# Side-chain swaps in a nanobody against a GYD domain protein

The target is a GYD domain-containing protein from Alphaproteobacteria, and the sequence shown may be one domain of it.

Target sequence: MQFYLCQGNYTQDAIKNLVAHPEDRSKAVAKMCEDLGGKLHHFFMSFGEHDFTVVIELPDDDAAAALAMGTSAVGHVSGFKTTKLITPQQAVAAMTRGAKVQASLKPPKGK

Starting nanobody: EVQLVESGGGVVQPGGSLRLSCVASRISISDSGMAWYRQTPGNQRDWLATITSSGTTFYADSVKGRFTVSRDNAKNTVYLQMNSLRPEDTALYYCRDLDNDYWGQGTLVTVSS

The site comprises the target's helical residues Glu34, Asp35, Leu36 and Gln89, strand residues Lys39, His41 and Glu57, and loop residues Met1, Gly37, Gly38 and Pro59. All structures and binding effects described here are computed predictions, not experimental findings.

Initially, the nanobody's framework rests Gln44 against target Gln89, and Trp47 against target Met1 and Pro59, while CDR2 and CDR3 supply the other contacts. Numbering is sequential along each chain, rather than by an antibody scheme. Every swap is in the nanobody, and each variant is compared with the template, the best design so far.

## Thr50Tyr + Asp101Asn

With Thr50Tyr + Asp101Asn, predicted affinity decreases. In the template, Thr50 of CDR2 lies against target Gly37, and Asp101 of CDR3 forms a salt bridge with target Lys39. The variant cannot be placed reliably, so crowding by tyrosine and loss of the charge both remain possible causes.

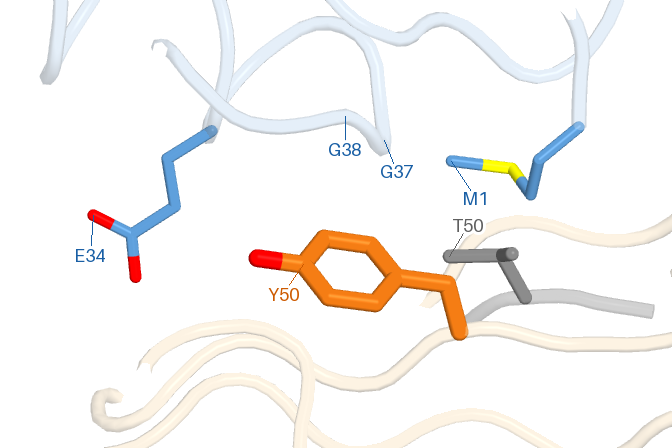
Thr50Tyr near target Met1, Glu34, Gly37 and Gly38, with the old side chain gray, the new one orange and target residues blue. Dashes in these pictures mark polar contacts in a single prediction; only those that persist from model to model count as bonds in the text.

## Gly33Asp

Gly33Asp, in CDR1, scores below the template. The glycine has no steady contact with the target, and the variant's pose is uncertain, so contacts offer no explanation. An added carboxylate might be unwelcome near the target's acidic Glu34 and Asp35.

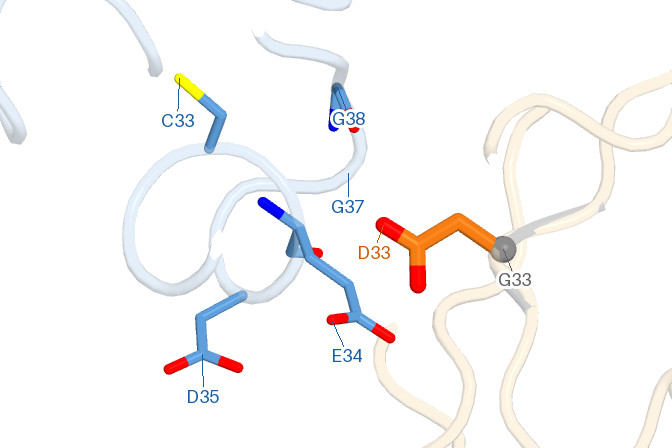
Gly33Asp, laid onto the template's pose, with target Cys33, Glu34, Asp35, Gly37 and Gly38.

## Arg96Leu + Asp101Phe

The CDR3 pair Arg96Leu + Asp101Phe is expected to reduce affinity. Arg96 forms a salt bridge with target Glu57, despite lying near the like charge of target Lys39, to which Asp101 bridges. No dependable pose emerges, but hydrophobic side chains can sustain neither bridge, which plausibly accounts for the loss.

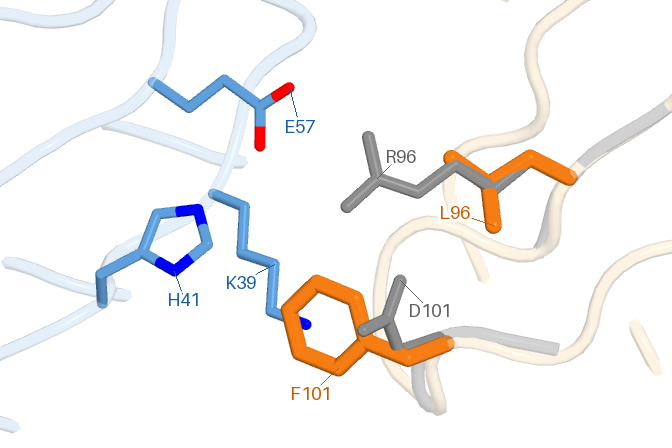
Arg96Leu + Asp101Phe, laid onto the template's pose, with target Lys39, His41 and Glu57.

## Asn100Asp

Asn100Asp, in CDR3, scores above the template. The asparagine has no steady target contact, and the aspartate only grazes target Lys39. Extra negative charge near that lysine may help, although so faint a contact is a weak explanation. The variant becomes the template.

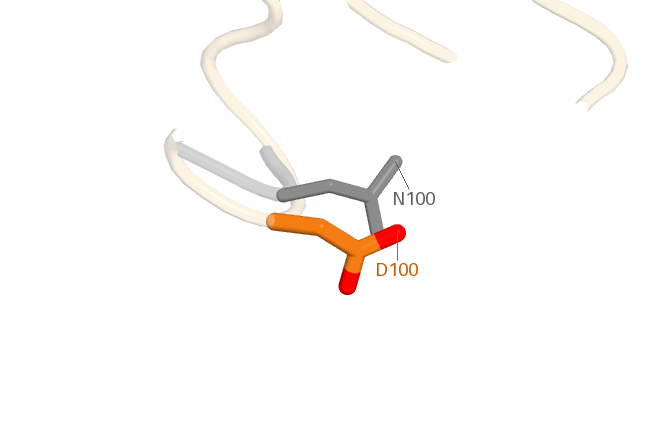
Asn100Asp, with no target residue close enough to be drawn.

## Asp99Lys

Asp99Lys brings a predicted gain. Asp99 of CDR3 sits near target Glu34, a pairing of like charges that the swap removes, and Lys99 makes a backbone hydrogen bond with target Lys39. Elsewhere, nanobody Ser53 gains hydrogen bonds to target Glu34, including one through backbone, and nanobody Arg96 no longer lies close to target Lys39. Relief of repulsion probably lets the loops settle better. Lys99 is carried forward.

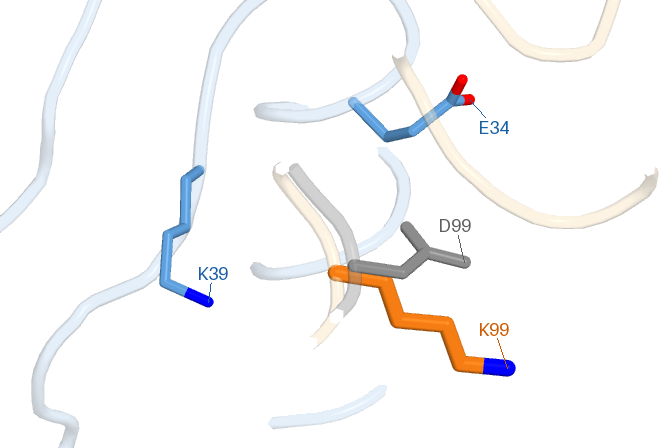
Asp99Lys with target Glu34 and Lys39.

## Arg96Val + Lys99Arg

A large predicted loss follows Arg96Val + Lys99Arg. The template's Arg96 bridges to target Glu57, and its Lys99 bonds through backbone to target Lys39; the variant has no trustworthy pose. Arginine preserves the charge at 99, making valine the likelier cause, though the pair does not separate them.

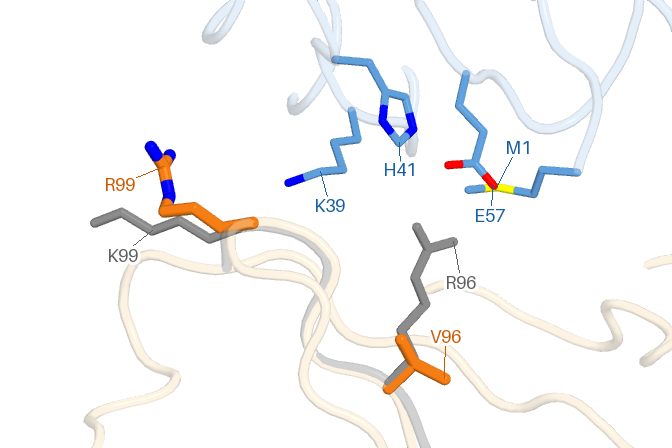
Arg96Val + Lys99Arg, laid onto the template's pose, with target Met1, Lys39, His41 and Glu57.

## Phe58Ile + Leu98Ala

Predicted affinity decreases sharply with Phe58Ile + Leu98Ala. Phe58 of CDR2 covers target Leu36, Gly37 and Pro59, while Leu98 of CDR3 rests on target Met1 and makes a backbone hydrogen bond with target Lys39. Both replacements are smaller and presumably bury less nonpolar surface, but their positions cannot be modelled with confidence.

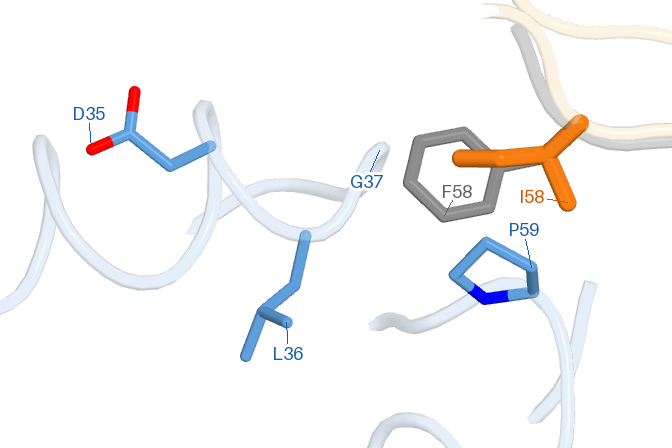
Phe58Ile, laid onto the template's pose, with target Asp35, Leu36, Gly37 and Pro59.

## Arg96His

Arg96His scores far below the template. The arginine's salt bridge to target Glu57 gives way to an uncertain pose. Histidine is shorter and mostly uncharged at neutral pH, so this isolated swap suggests that arginine's reach and charge help anchor the nanobody.

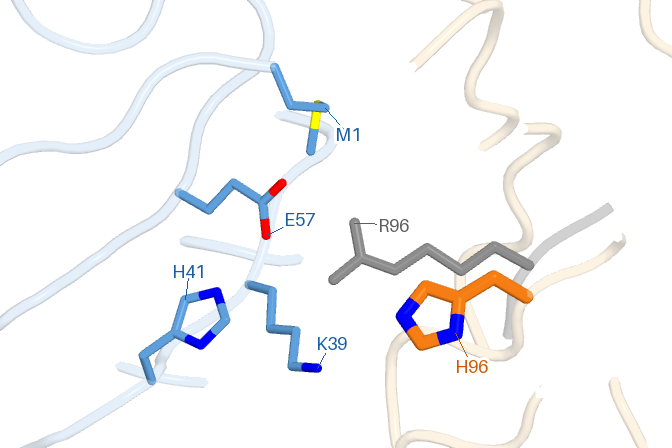
Arg96His with target Met1, Lys39, His41 and Glu57.

## Thr50Val + Leu98Met

Thr50Val + Leu98Met is expected to enhance affinity. Valine keeps threonine's shape and its contact with target Gly37, with a methyl replacing the hydroxyl. Met98 retains the contact with target Met1 and the backbone bond to target Lys39, and also reaches target Gly38. Nanobody Asp101 recovers its salt bridge to that lysine, which had lapsed in the template. Closer nonpolar packing may explain the gain, but neither swap can be credited alone. Both enter the template.

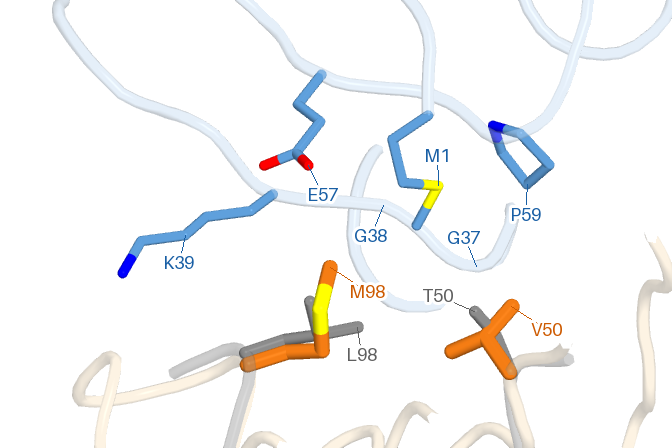
Thr50Val + Leu98Met with target Met1, Gly37, Gly38, Lys39, Glu57 and Pro59.

## Phe58Asp

For Phe58Asp, the result is a predicted loss. The ring's contacts with target Leu36, Gly37 and Pro59 disappear, and the new carboxylate lies near target Asp60. The swap appears to trade favorable packing for repulsion.

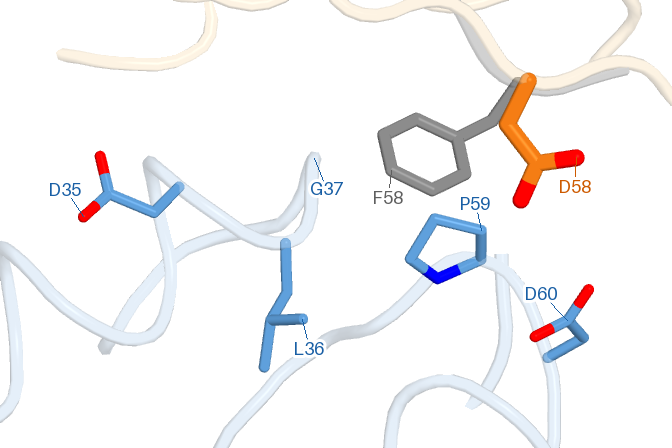
Phe58Asp with target Asp35, Leu36, Gly37, Pro59 and Asp60.

## Thr52Leu + Asp101Glu

Thr52Leu + Asp101Glu is expected to reduce affinity greatly. In the template, Thr52 of CDR2 lies against target Glu34, and Asp101 both touches and bridges to target Lys39. Leucine adds nonpolar bulk beside an acid, while glutamate lengthens the bridging side chain. Without a reliable pose, this variant alone cannot show which matters.

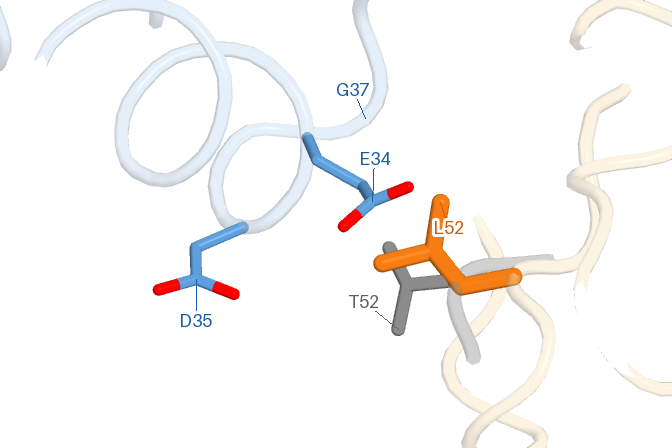
Thr52Leu with target Glu34, Asp35 and Gly37.

## Asp100Gly + Asp101Tyr

The variant Asp100Gly + Asp101Tyr scores far below the template. Gly100 makes a backbone hydrogen bond with target Lys39, which Asp100 only brushes. Tyr101 still lies against the lysine, but the salt bridge is gone. The new bond apparently cannot offset the removal of two negative charges.

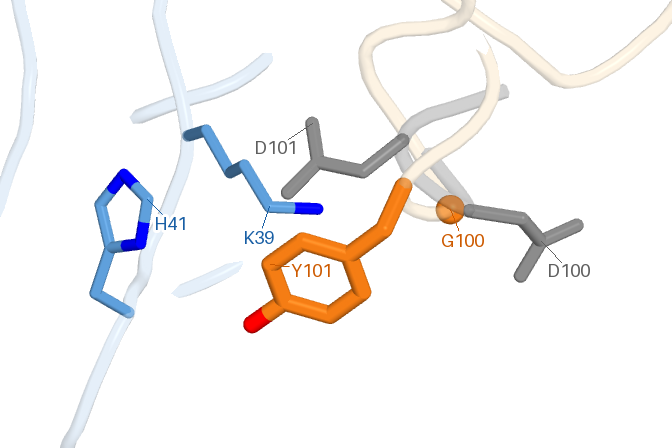
Asp100Gly + Asp101Tyr with target Lys39 and His41.

## Val50Ser

With Val50Ser, predicted affinity decreases markedly. Valine sits against target Gly37, whereas serine scarcely reaches that residue or target Met1. Nanobody Ser53 also loses its backbone hydrogen bond with target Glu34. The smaller, polar side chain probably leaves this space underfilled and loosens the neighboring part of CDR2.

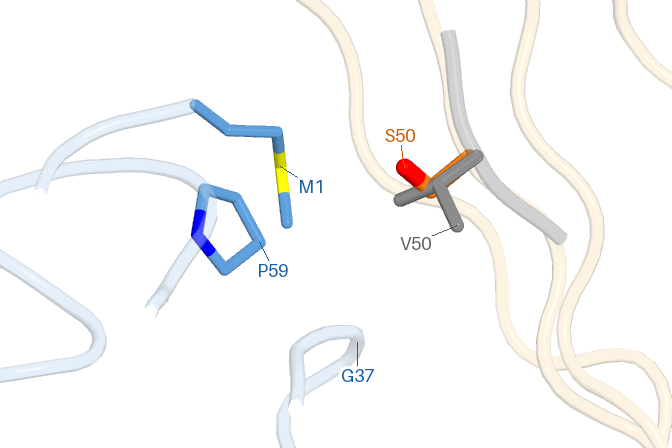
Val50Ser with target Met1, Gly37 and Pro59.

## Asp101Gln

Asp101Gln gives a predicted loss. Glutamine remains against target Lys39 but cannot form aspartate's salt bridge, and nanobody Met98 loses its backbone bond to the same lysine. Contact alone seems insufficient here, and the charge may also help hold CDR3 in place.

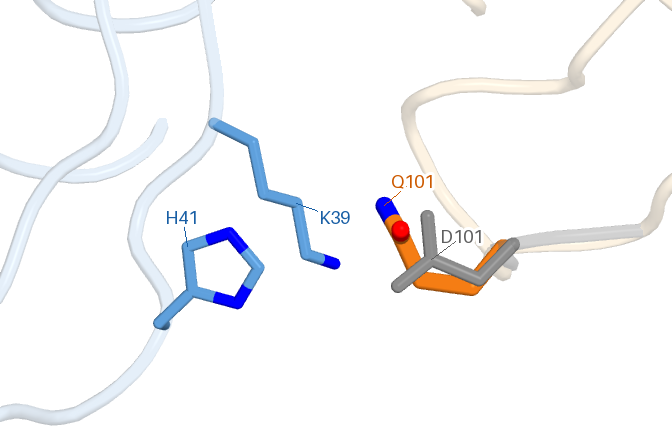
Asp101Gln with target Lys39 and His41.

## Arg96Lys + Asp101Thr

Arg96Lys + Asp101Thr produces a large predicted loss. In this template, Arg96 bridges to target Glu57 and is again near target Lys39, the partner of Asp101. Threonine removes the negative charge, and lysine lacks arginine's broad hydrogen-bonding group. The pose is unresolved, and whether lysine alone would serve remains open.

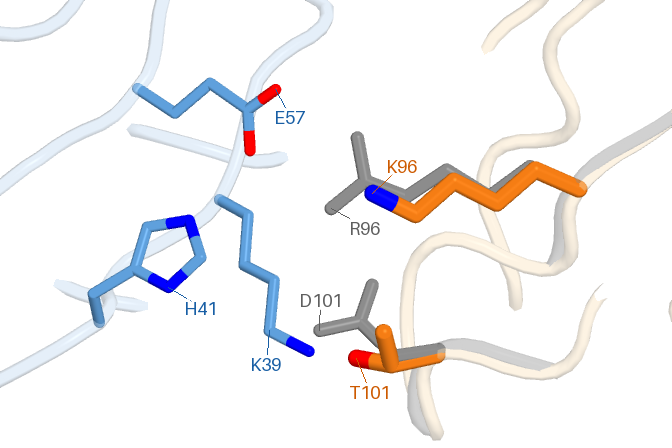
Arg96Lys + Asp101Thr, laid onto the template's pose, with target Lys39, His41 and Glu57.

## Val50Ile + Phe58Leu

Val50Ile + Phe58Leu scores far below the template. Ile50 keeps the contact with target Gly37 and adds target Met1, but Leu58 only skims target Leu36, Gly37 and Pro59, which phenylalanine covers. Nanobody Asp101 also loses its bridge to target Lys39. A flat ring may suit this patch better than a branched chain, although isoleucine could share responsibility.

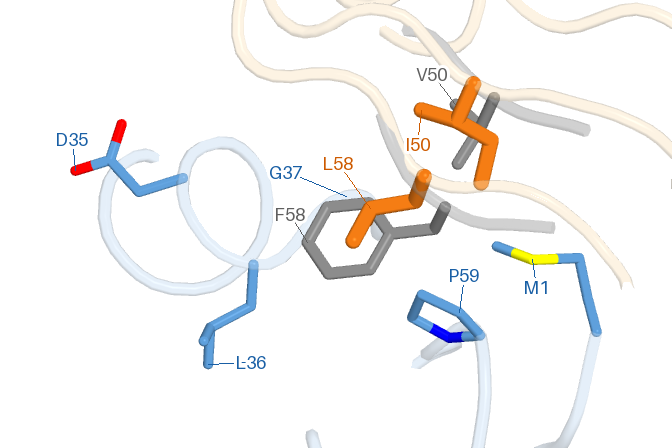
Val50Ile + Phe58Leu with target Met1, Asp35, Leu36, Gly37 and Pro59.

## Asp101Glu

Asp101Glu leaves predicted affinity essentially unchanged. Glutamate preserves both the packing and the salt bridge with target Lys39, while approaching the like charge of target Glu57. Charge therefore seems to matter more than length, and the earlier loss with Thr52Leu + Asp101Glu points toward the leucine. The template keeps aspartate.

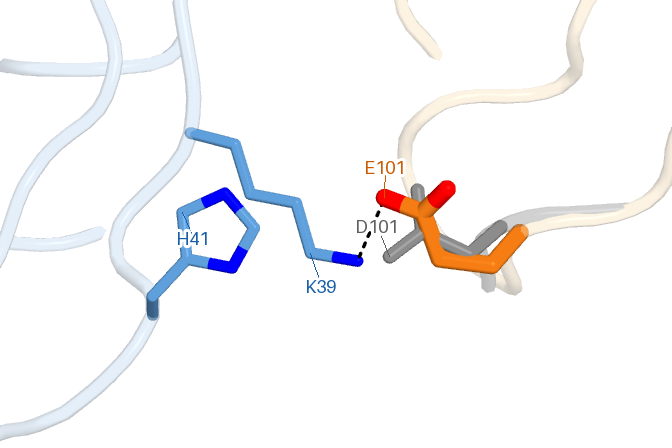
Asp101Glu with target Lys39 and His41.

## Val50Leu + Ser53Val

Val50Leu + Ser53Val is expected to reduce affinity substantially. Leu50 touches target Gly37 as valine does, but Val53 in CDR2 makes no steady contact, forfeiting serine's hydrogen bonds with target Glu34. Their loss is the most visible explanation, though the extra bulk at 50 may contribute.

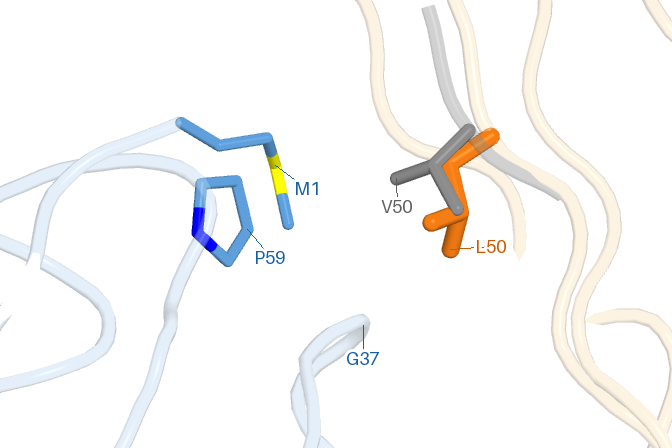
Val50Leu with target Met1, Gly37 and Pro59.

## The final design

The best design carries Thr50Val + Leu98Met + Asp99Lys + Asn100Asp. It scores far above the starting nanobody, and its interface is predicted with moderate confidence.

Final nanobody: EVQLVESGGGVVQPGGSLRLSCVASRISISDSGMAWYRQTPGNQRDWLAVITSSGTTFYADSVKGRFTVSRDNAKNTVYLQMNSLRPEDTALYYCRDMKDDYWGQGTLVTVSS

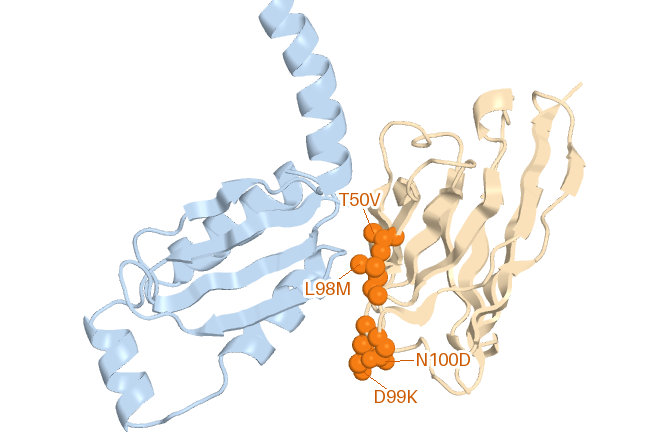
The whole final complex, with the target pale blue, the nanobody pale orange and side chains that differ from the start as orange spheres.

## What the target wants from a binder

The predictions favor complementary charges at the target's strands: arginine at nanobody position 96 for target Glu57, and aspartate or glutamate at 101 for target Lys39. They also prefer aspartate to asparagine at 100, although it makes no steady contact in the final complex. Near target Glu34, they favor lysine over aspartate at 99, together with the small polar Thr52 and hydrogen-bonding Ser53.

Over the target's Met1, Leu36, Gly37, Gly38 and Pro59, the preference is for fitted nonpolar side chains: an aromatic ring at nanobody position 58, compact valine at 50 and flexible methionine at 98, the last two gaining as a pair. Backbone bonds from 98 and 99 to target Lys39 complete the modelled interface, along with framework contacts from Gln44 and Trp47, which are never varied.

The predictions argue against neutralizing either salt bridge, placing acids at nanobody positions 33, 58 or 99, and shrinking 50 to serine. Larger residues at 50, smaller ones at 58 or 98, and hydrophobic ones at 52 or 53 also warrant caution, though that evidence comes mostly from paired swaps.